How does a small protein hold a surface that mixes greasy side chains with charged ones? Burying the first releases ordered water, while burying the second is costly unless they find polar partners. The target here, a DUF1987 domain-containing protein from Bacteroidota, poses this problem across a site built of helices and loops.

Target sequence: MNALIIEPSDFSPKVVLDPTKNVFELSGESRPENTSKFYVPILQWLEQYQSVLYWEKDKFGQGAQRTFEFKFDYFNSTSAKFIMDVLMQLDKMAQEGYNINAKWHYDKRDEDMKESGEEFSKLLKKLPIEFVEI

Starting binder, a 67-residue minibinder: VVVLVLPNRRTGTFIIVYVDDDGDVHFLRFRDPRGFDDDDDDFADDFDFDDDDEYAYEYYRRHVLPQ

The predicted pose of the binder on its target:
């Protein structure tokens, strides 16, 4: 499956979703001009990845652990909607038994970012989420 | 699935209304330190929001659920 790599801009985060390198990261600032245009491809990539994992699981078991790292400096309300959709898709994959976890990074001085991660985590049924202070 | 994003300008927060695969409705509260600048002083929804969860649920019930 091909990687999804999006370069950061002043308004949109960096995205690296690369199963071959086992790197999964969203980082930076998120306030895109067209939020759905930015995030829908990411959600579509994750749905395709879930399908790939389904077809491979009988051959390889659960596979290596896949850690999704969230390193946002800021996100606005429209981005928060899609970030939640991303996390819920990961949670659905974890519920299917895939070895997936998340790390939510926050600056020591950014209480709002930590609290945002905690708020998202209330909806997660199986996805392990670790809060990483930086 | 996310159904609504509702700003609350009195508290500097926004609420996400999320409906899970089982049909349960969840309300998530976030603070946006940048979401309200000085030019957003238009109080079109100048309600006394002592109970933001009740407001979000009533909005969802009236405008999103089929009747």
């Amino acid at each position: 499956m091909n990687a999804l790599i999006i370069e950061p801009s002043d308004f949109s985060p960096k995205v690296v979703l690369d199963p071959t390198k086992n790197v999964f990261e969203l980082s930076g600032e998120s306030r895109p001009e067209n939020t759905s245009k930015f995030y829908v491809p990411i959600l579509q990539w994750l749905e395709q990845y879930q399908s790939v994992l389904y077809w491979e699981k009988d051959k390889f078991g659960q596979g290596a652990q896949r850690t999704f790292e969230f390193k946002f400096d800021y996100f606005n309300s429209t981005s928060a909607k899609f970030i939640m959709d991303v996390l819920m898709q990961l949670d659905k994959m974890a519920q299917e038994g895939y070895n997936i976890n998340a790390k939510w990074h926050y600056d020591k001085r950014d209480e709002d970012m930590k609290e945002s991660g905690e708020e998202f985590s209330k909806l997660l049924k199986k996805l392990p989420i670790e809060f990483v202070e930086i | 699935v996310v159904v609504l994003v509702l700003p609350n300008r009195r508290t500097g927060t926004f609420i996400i209304v999320y409906v899970d695969d089982d049909g349960d409705v969840h309300f998530l509260r976030f603070r946006d330190p940048r979401g309200f600048d000085d030019d957003d002083d238009d109080f079109a929804d100048d309600f006394d929001f002592d109970d933001d969860d009740e407001y979000a649920y009533e909005y969802y019930r009236r405008h999103v659920l089929p009747q």

The binder lays three strands and a loop against the site, where target M84, F120 and L123 lie near the charged K81, D112 and E119. All structures and outcomes here come from computer prediction, not measurement. Each trial mutates the incumbent, the best binder so far.

## Trial 1: Y18L/L28I

Binder Y18, on strand 2, rests on target M84, M88 and L123; binder L28, on strand 3, meets target M84, E119 and L123. The prediction for Y18L/L28I is that binding goes down.

The variant has no reliable placement. Both replacements are hydrophobic, so shape probably matters, through the lost ring, the shifted branch or both.

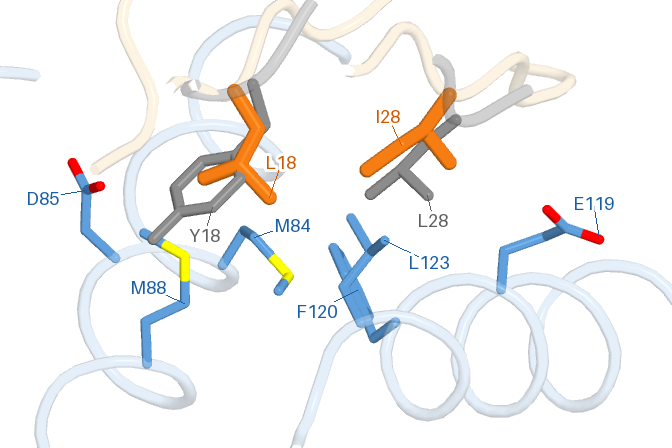
L28I and Y18L near target M84, M88 and L123, with old side chains gray, new ones orange and target residues blue. The close-ups each come from a single predicted structure, whose polar contacts are dashed; the discussion ignores those that don't recur across predictions.

## Trial 2: I16L/D37E

Binder I16, on strand 2, touches target A80; loop residue D37 has no lasting contact. The I16L/D37E interface is predicted to be better than the incumbent's, and both mutations carry forward.

L16 reaches target K81 as well as A80, while E37 stays uninvolved. Leucine branches farther from the backbone, which may help it meet the lysine's hydrocarbon stem.

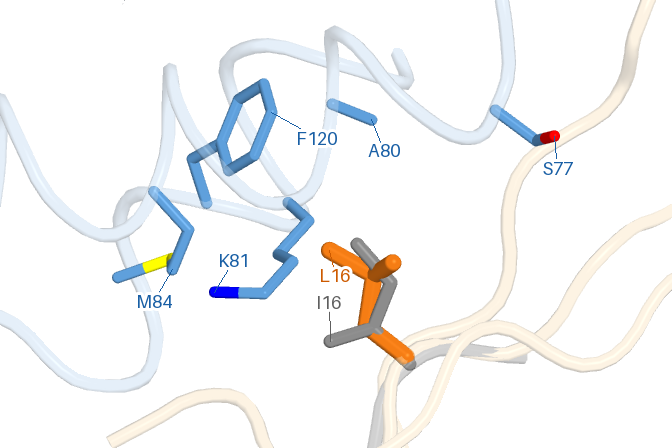
I16L beside target A80 and K81.

## Trial 3: V5I/D24R/D39T/F43L

Binder V5, on strand 1, lies against target S77 and K81, and loop residue D39 hydrogen-bonds to S77. Binder D24 and F43 make no regular contact. With V5I/D24R/D39T/F43L, the complex is expected to be more stable, so all four stay.

I5 adds target T78. Binder T39 loses the hydrogen bond and, like L43, only grazes the region around target S77; R24 remains free. Extra packing may outweigh the lost bond, though no mutation is isolated.

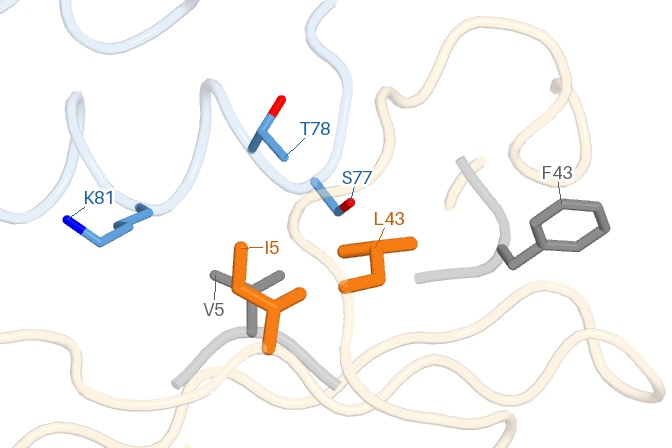
V5I and F43L near target S77, T78 and K81.

## Trial 4: P7L/R29K/Y55A

Binder R29, on strand 3, hydrogen-bonds through its backbone to target E119. Binder P7 (strand 1) and Y55 (helix) have no stable contacts. The P7L/R29K/Y55A variant is a stronger predicted binder and becomes the incumbent.

K29 keeps the backbone bond, L7 brushes target S77, and A55 stays clear. Replacing proline restores a backbone NH and might regularize the strand, but the contacts explain little.

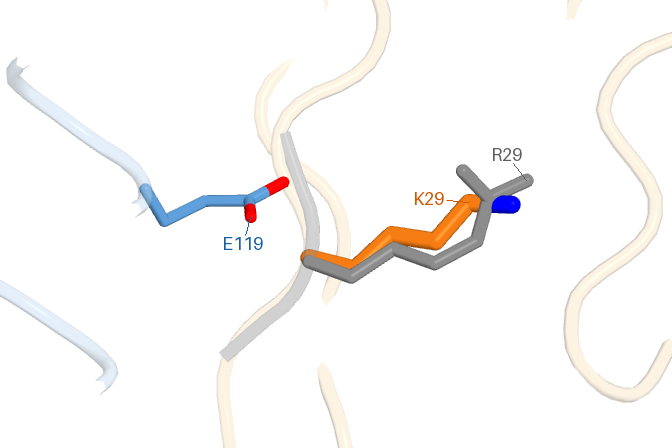
R29K beside target E119.

## Trial 5: L28F/R34G

Binder L28 sits on target M84, E119 and L123. In the binder's loop, R34 leans on target Y74 and forms a salt bridge with target E29, close to the like-charged target R31. The computed call for L28F/R34G is that binding falls.

F28 adds target K122, and binder L16 gains M84, but binder Y18 loses M88. Glycine gives up the salt bridge and hardly reaches Y74, which plausibly costs more than the added packing repays.

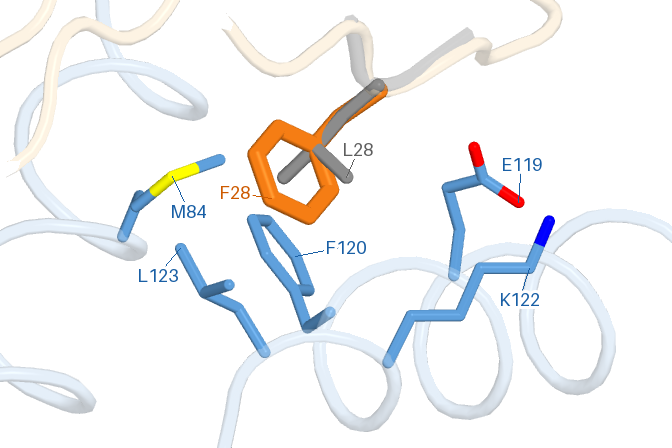
L28F among target M84, E119, K122 and L123.

## Trial 6: F30M/R31F

On strand 3, binder F30 nestles against target S116, E119 and F120, while binder R31 forms a salt bridge with target D112. The F30M/R31F interface is predicted to be far worse than the incumbent's.

No dependable complex emerges. Methionine lacks the flat ring and phenylalanine cannot pair with an acid; either loss could be responsible.

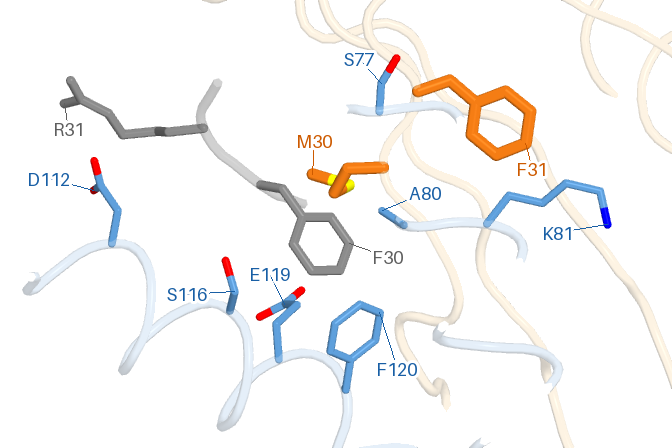
F30M and R31F, overlaid on the earlier pose, near target D112, S116 and F120.

## Trial 7: F30E/R34K

Binder F30 contacts target S116, E119 and F120, and binder R34 pairs with target E29. Given F30E/R34K, the modelled complex is much less stable.

Its arrangement is uncertain. Lysine preserves the charge at 34, so suspicion falls on glutamate, which would put an acid beside target E119 and the nonpolar F120.

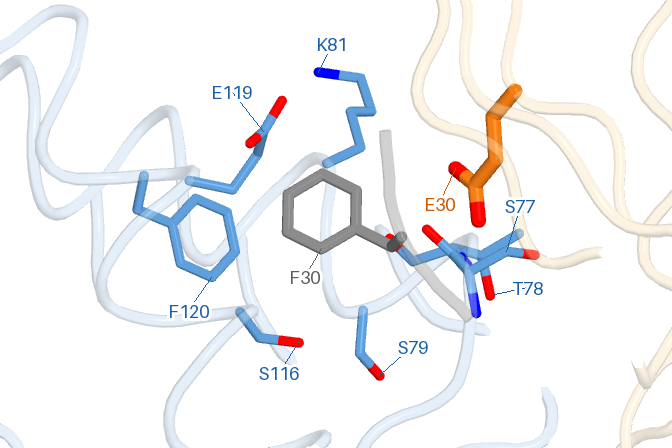
F30E, overlaid on the earlier pose, near target S116, E119 and F120.

## Trial 8: I15V/R24E/H26Y/E54D

Binder H26, on strand 3, touches target L123; binder I15, R24 and E54 have no persistent contacts. The I15V/R24E/H26Y/E54D variant is a weaker predicted binder than the incumbent.

Y26 still meets L123, and the other three remain uninvolved. In the binder's loop, D41 gains target T78, but L43 loses it and D38 loses a backbone hydrogen bond to target N76. That rearrangement may be the cost, though its cause is unclear.

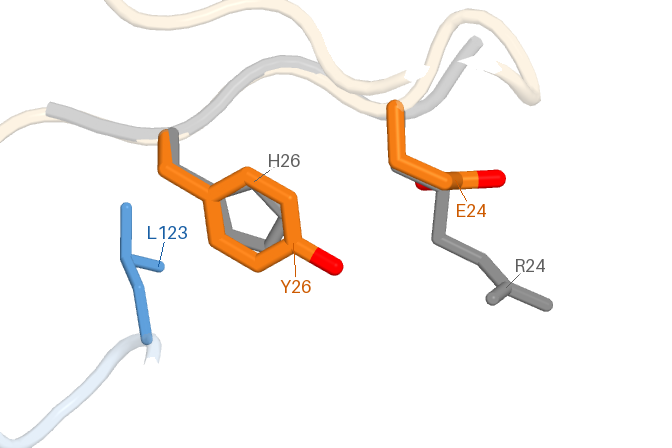
H26Y and R24E, with target L123.

## Trial 9: F14V/F30W/R31I

Binder F14, on strand 2, covers target S77 and A80. Binder F30 meets target F120 and its neighbours, and binder R31 pairs with target D112. For F14V/F30W/R31I, predicted binding drops sharply.

The variant finds no convincing pose. One ring disappears, another grows and a charge vanishes, so a gap, crowding or the lost salt bridge could each contribute.

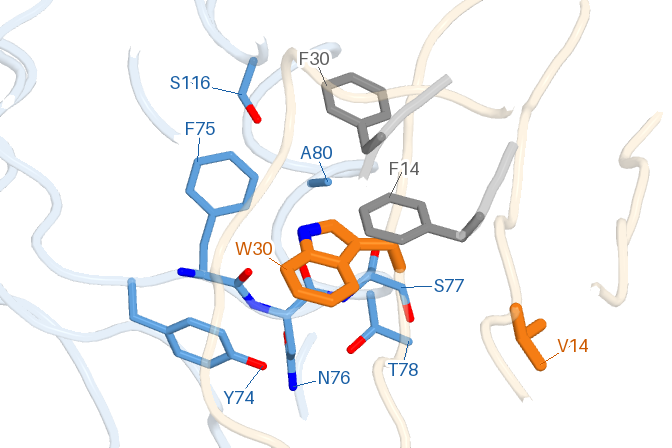
F30W and F14V, overlaid on the earlier pose, near target S77, A80 and S116.

## Trial 10: L16Y/F36L

Binder L16 lies on target A80 and K81, while loop residue F36 skims target S77. The L16Y/F36L interface is expected to be far worse than the incumbent's.

Its geometry cannot be assigned confidently. Tyrosine may be too bulky where isoleucine and leucine fit, although F36L could also unsettle the loop.

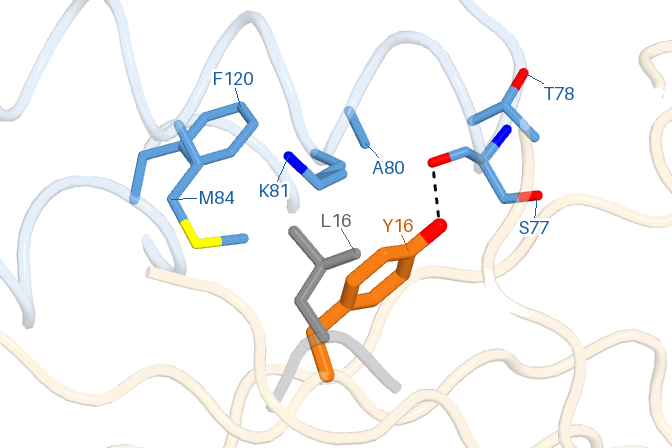
L16Y near target A80, K81 and M84.

## Trial 11: Y18H/F30Y

Binder Y18 now touches target M88 and L123, and binder F30 still meets target S116, E119 and F120. If the binder acquires Y18H/F30Y, the predicted complex is much less stable.

No trustworthy pose results. Both positions stay aromatic but become more polar, which may suit their hydrophobic partners poorly.

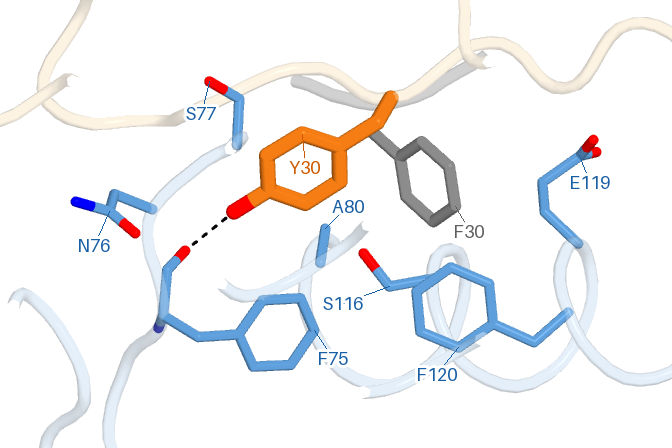
F30Y near target S116, E119 and F120.

## Trial 12: I5F/D21R/H26Y/K29R

Binder I5 spans target S77, T78 and K81, and loop residue D21 grazes target K92. Binder H26 touches target L123, and K29 bonds to target E119. The I5F/D21R/H26Y/K29R variant is computed to bind more weakly than the incumbent.

F5 loses K81 and R21 loses K92, while Y26 and R29 keep their partners. Binder Y18 gains target M84 and L28 gains K122, apparently without compensating. A ring may fit position 5 poorly, but H26Y, shared with trial 8, is also suspect.

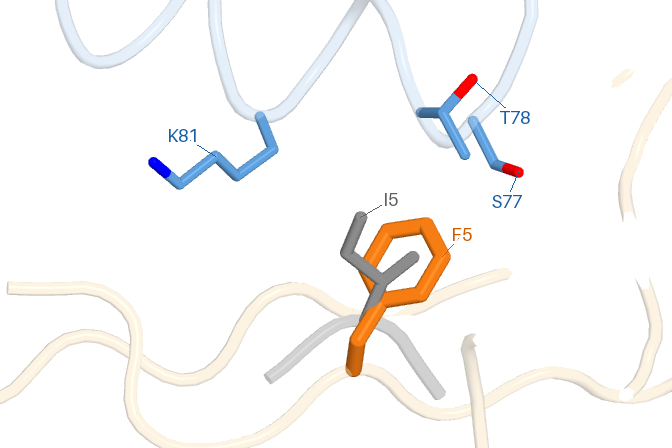
I5F near target S77, T78 and K81.

## Trial 13: F14L/D40L

Binder F14 rests on target S77 and A80, and loop residue D40 on target T78. The forecast for F14L/D40L is a steep fall in binding.

The docking becomes unreliable. As in trial 9, a smaller side chain may cover these small target residues inadequately, though removing the loop's aspartate could also matter.

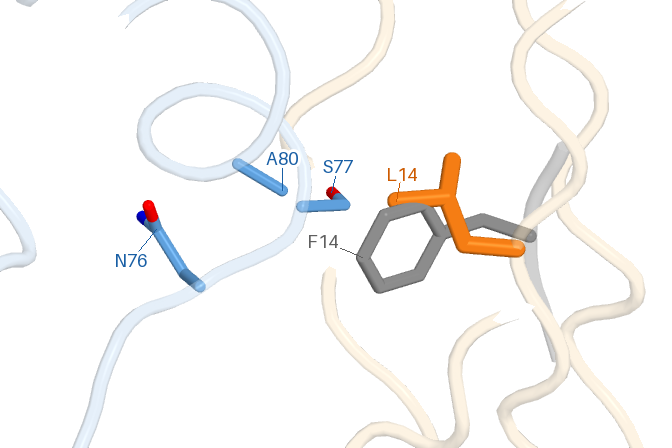
F14L near target N76, S77 and A80.

## Trial 14: H26S/R31K

Binder H26 contacts target L123, and binder R31 forms its salt bridge with target D112. The H26S/R31K interface is predicted to be better than the incumbent's, and both mutations are kept.

S26 and K31 preserve those contacts, and binder L28 now reaches target F120. Slimmer side chains may let strand 3 settle closer without sacrificing the charge pair.

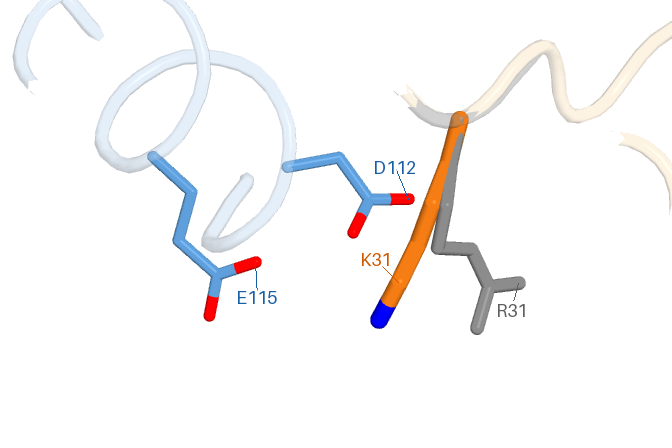
R31K near target D112 and E115.

## Trial 15: K31R/Y57R/E58R

Binder K31 pairs with target D112; Y57 and E58, in the binder's helix, have no steady target partners. With K31R/Y57R/E58R, the complex is expected to be far less stable.

The salt bridge survives and the helix arginines make no lasting contact, but binder L28 loses target F120. This fits a preference for lysine at 31, yet hardly explains so large a drop; the helix mutations may act indirectly.

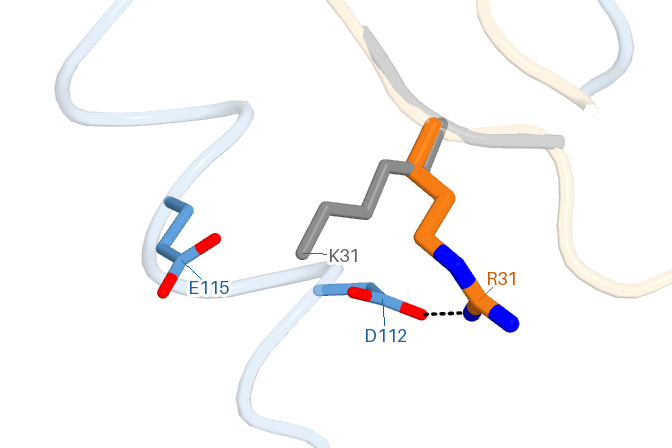
K31R near target D112 and E115.

## Trial 16: V1G/Y57R

Binder V1 only brushes target D85, and binder Y57 has no consistent contact. The V1G/Y57R variant is a weaker predicted binder than the incumbent.

G1 still brushes D85 and R57 stays uninvolved, so contacts offer no explanation. Y57R, shared with trial 15, may disturb the binder's own fold.

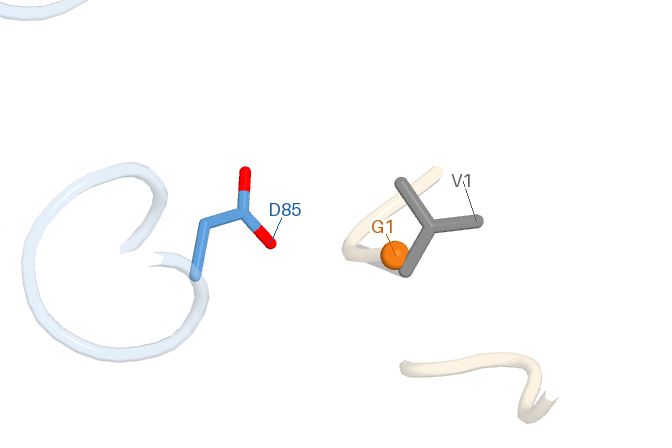
V1G beside target D85.

## The resulting design

The overall best is the trial 14 design, which accumulates the mutations of trials 2, 3, 4 and 14. Its interface is confidently modelled, and its predicted binding is far better than the starting binder's.

Final sequence: VVVLILLNRRTGTFILVYVDDDGRVSFLKFKDPRGFEDTDDDLADDFDFDDDDEAAYEYYRRHVLPQ

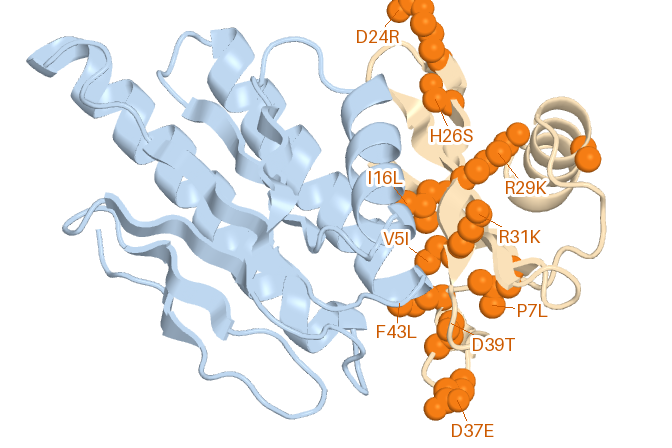
The final complex, with the target pale blue, the binder pale orange and side chains that differ from the start as orange spheres.

## What this target wants

The predictions favor a closely fitted hydrophobic face. Binder V2, I5 and L16 supply aliphatic packing around target K81, while F14 covers target S77 and A80. Binder Y18 meets target M88 and L123, and L28 and F30 converge on target F120. A small serine suffices at binder position 26.

Around that face, they favor matched polar partners: binder K31 with target D112, binder R34 with target E29, and binder D38 with target R31. Hydrogen bonds link binder D32 to target Y74 and the backbone at binder 29 to target E119.

They argue against replacing binder F30, shrinking F14 or Y18, placing rings at 5, 16 or 28, using tyrosine at 26, removing the positive charge at 31 or 34, and putting arginine at 57. Every trial combines mutations, so each of these preferences remains an inference.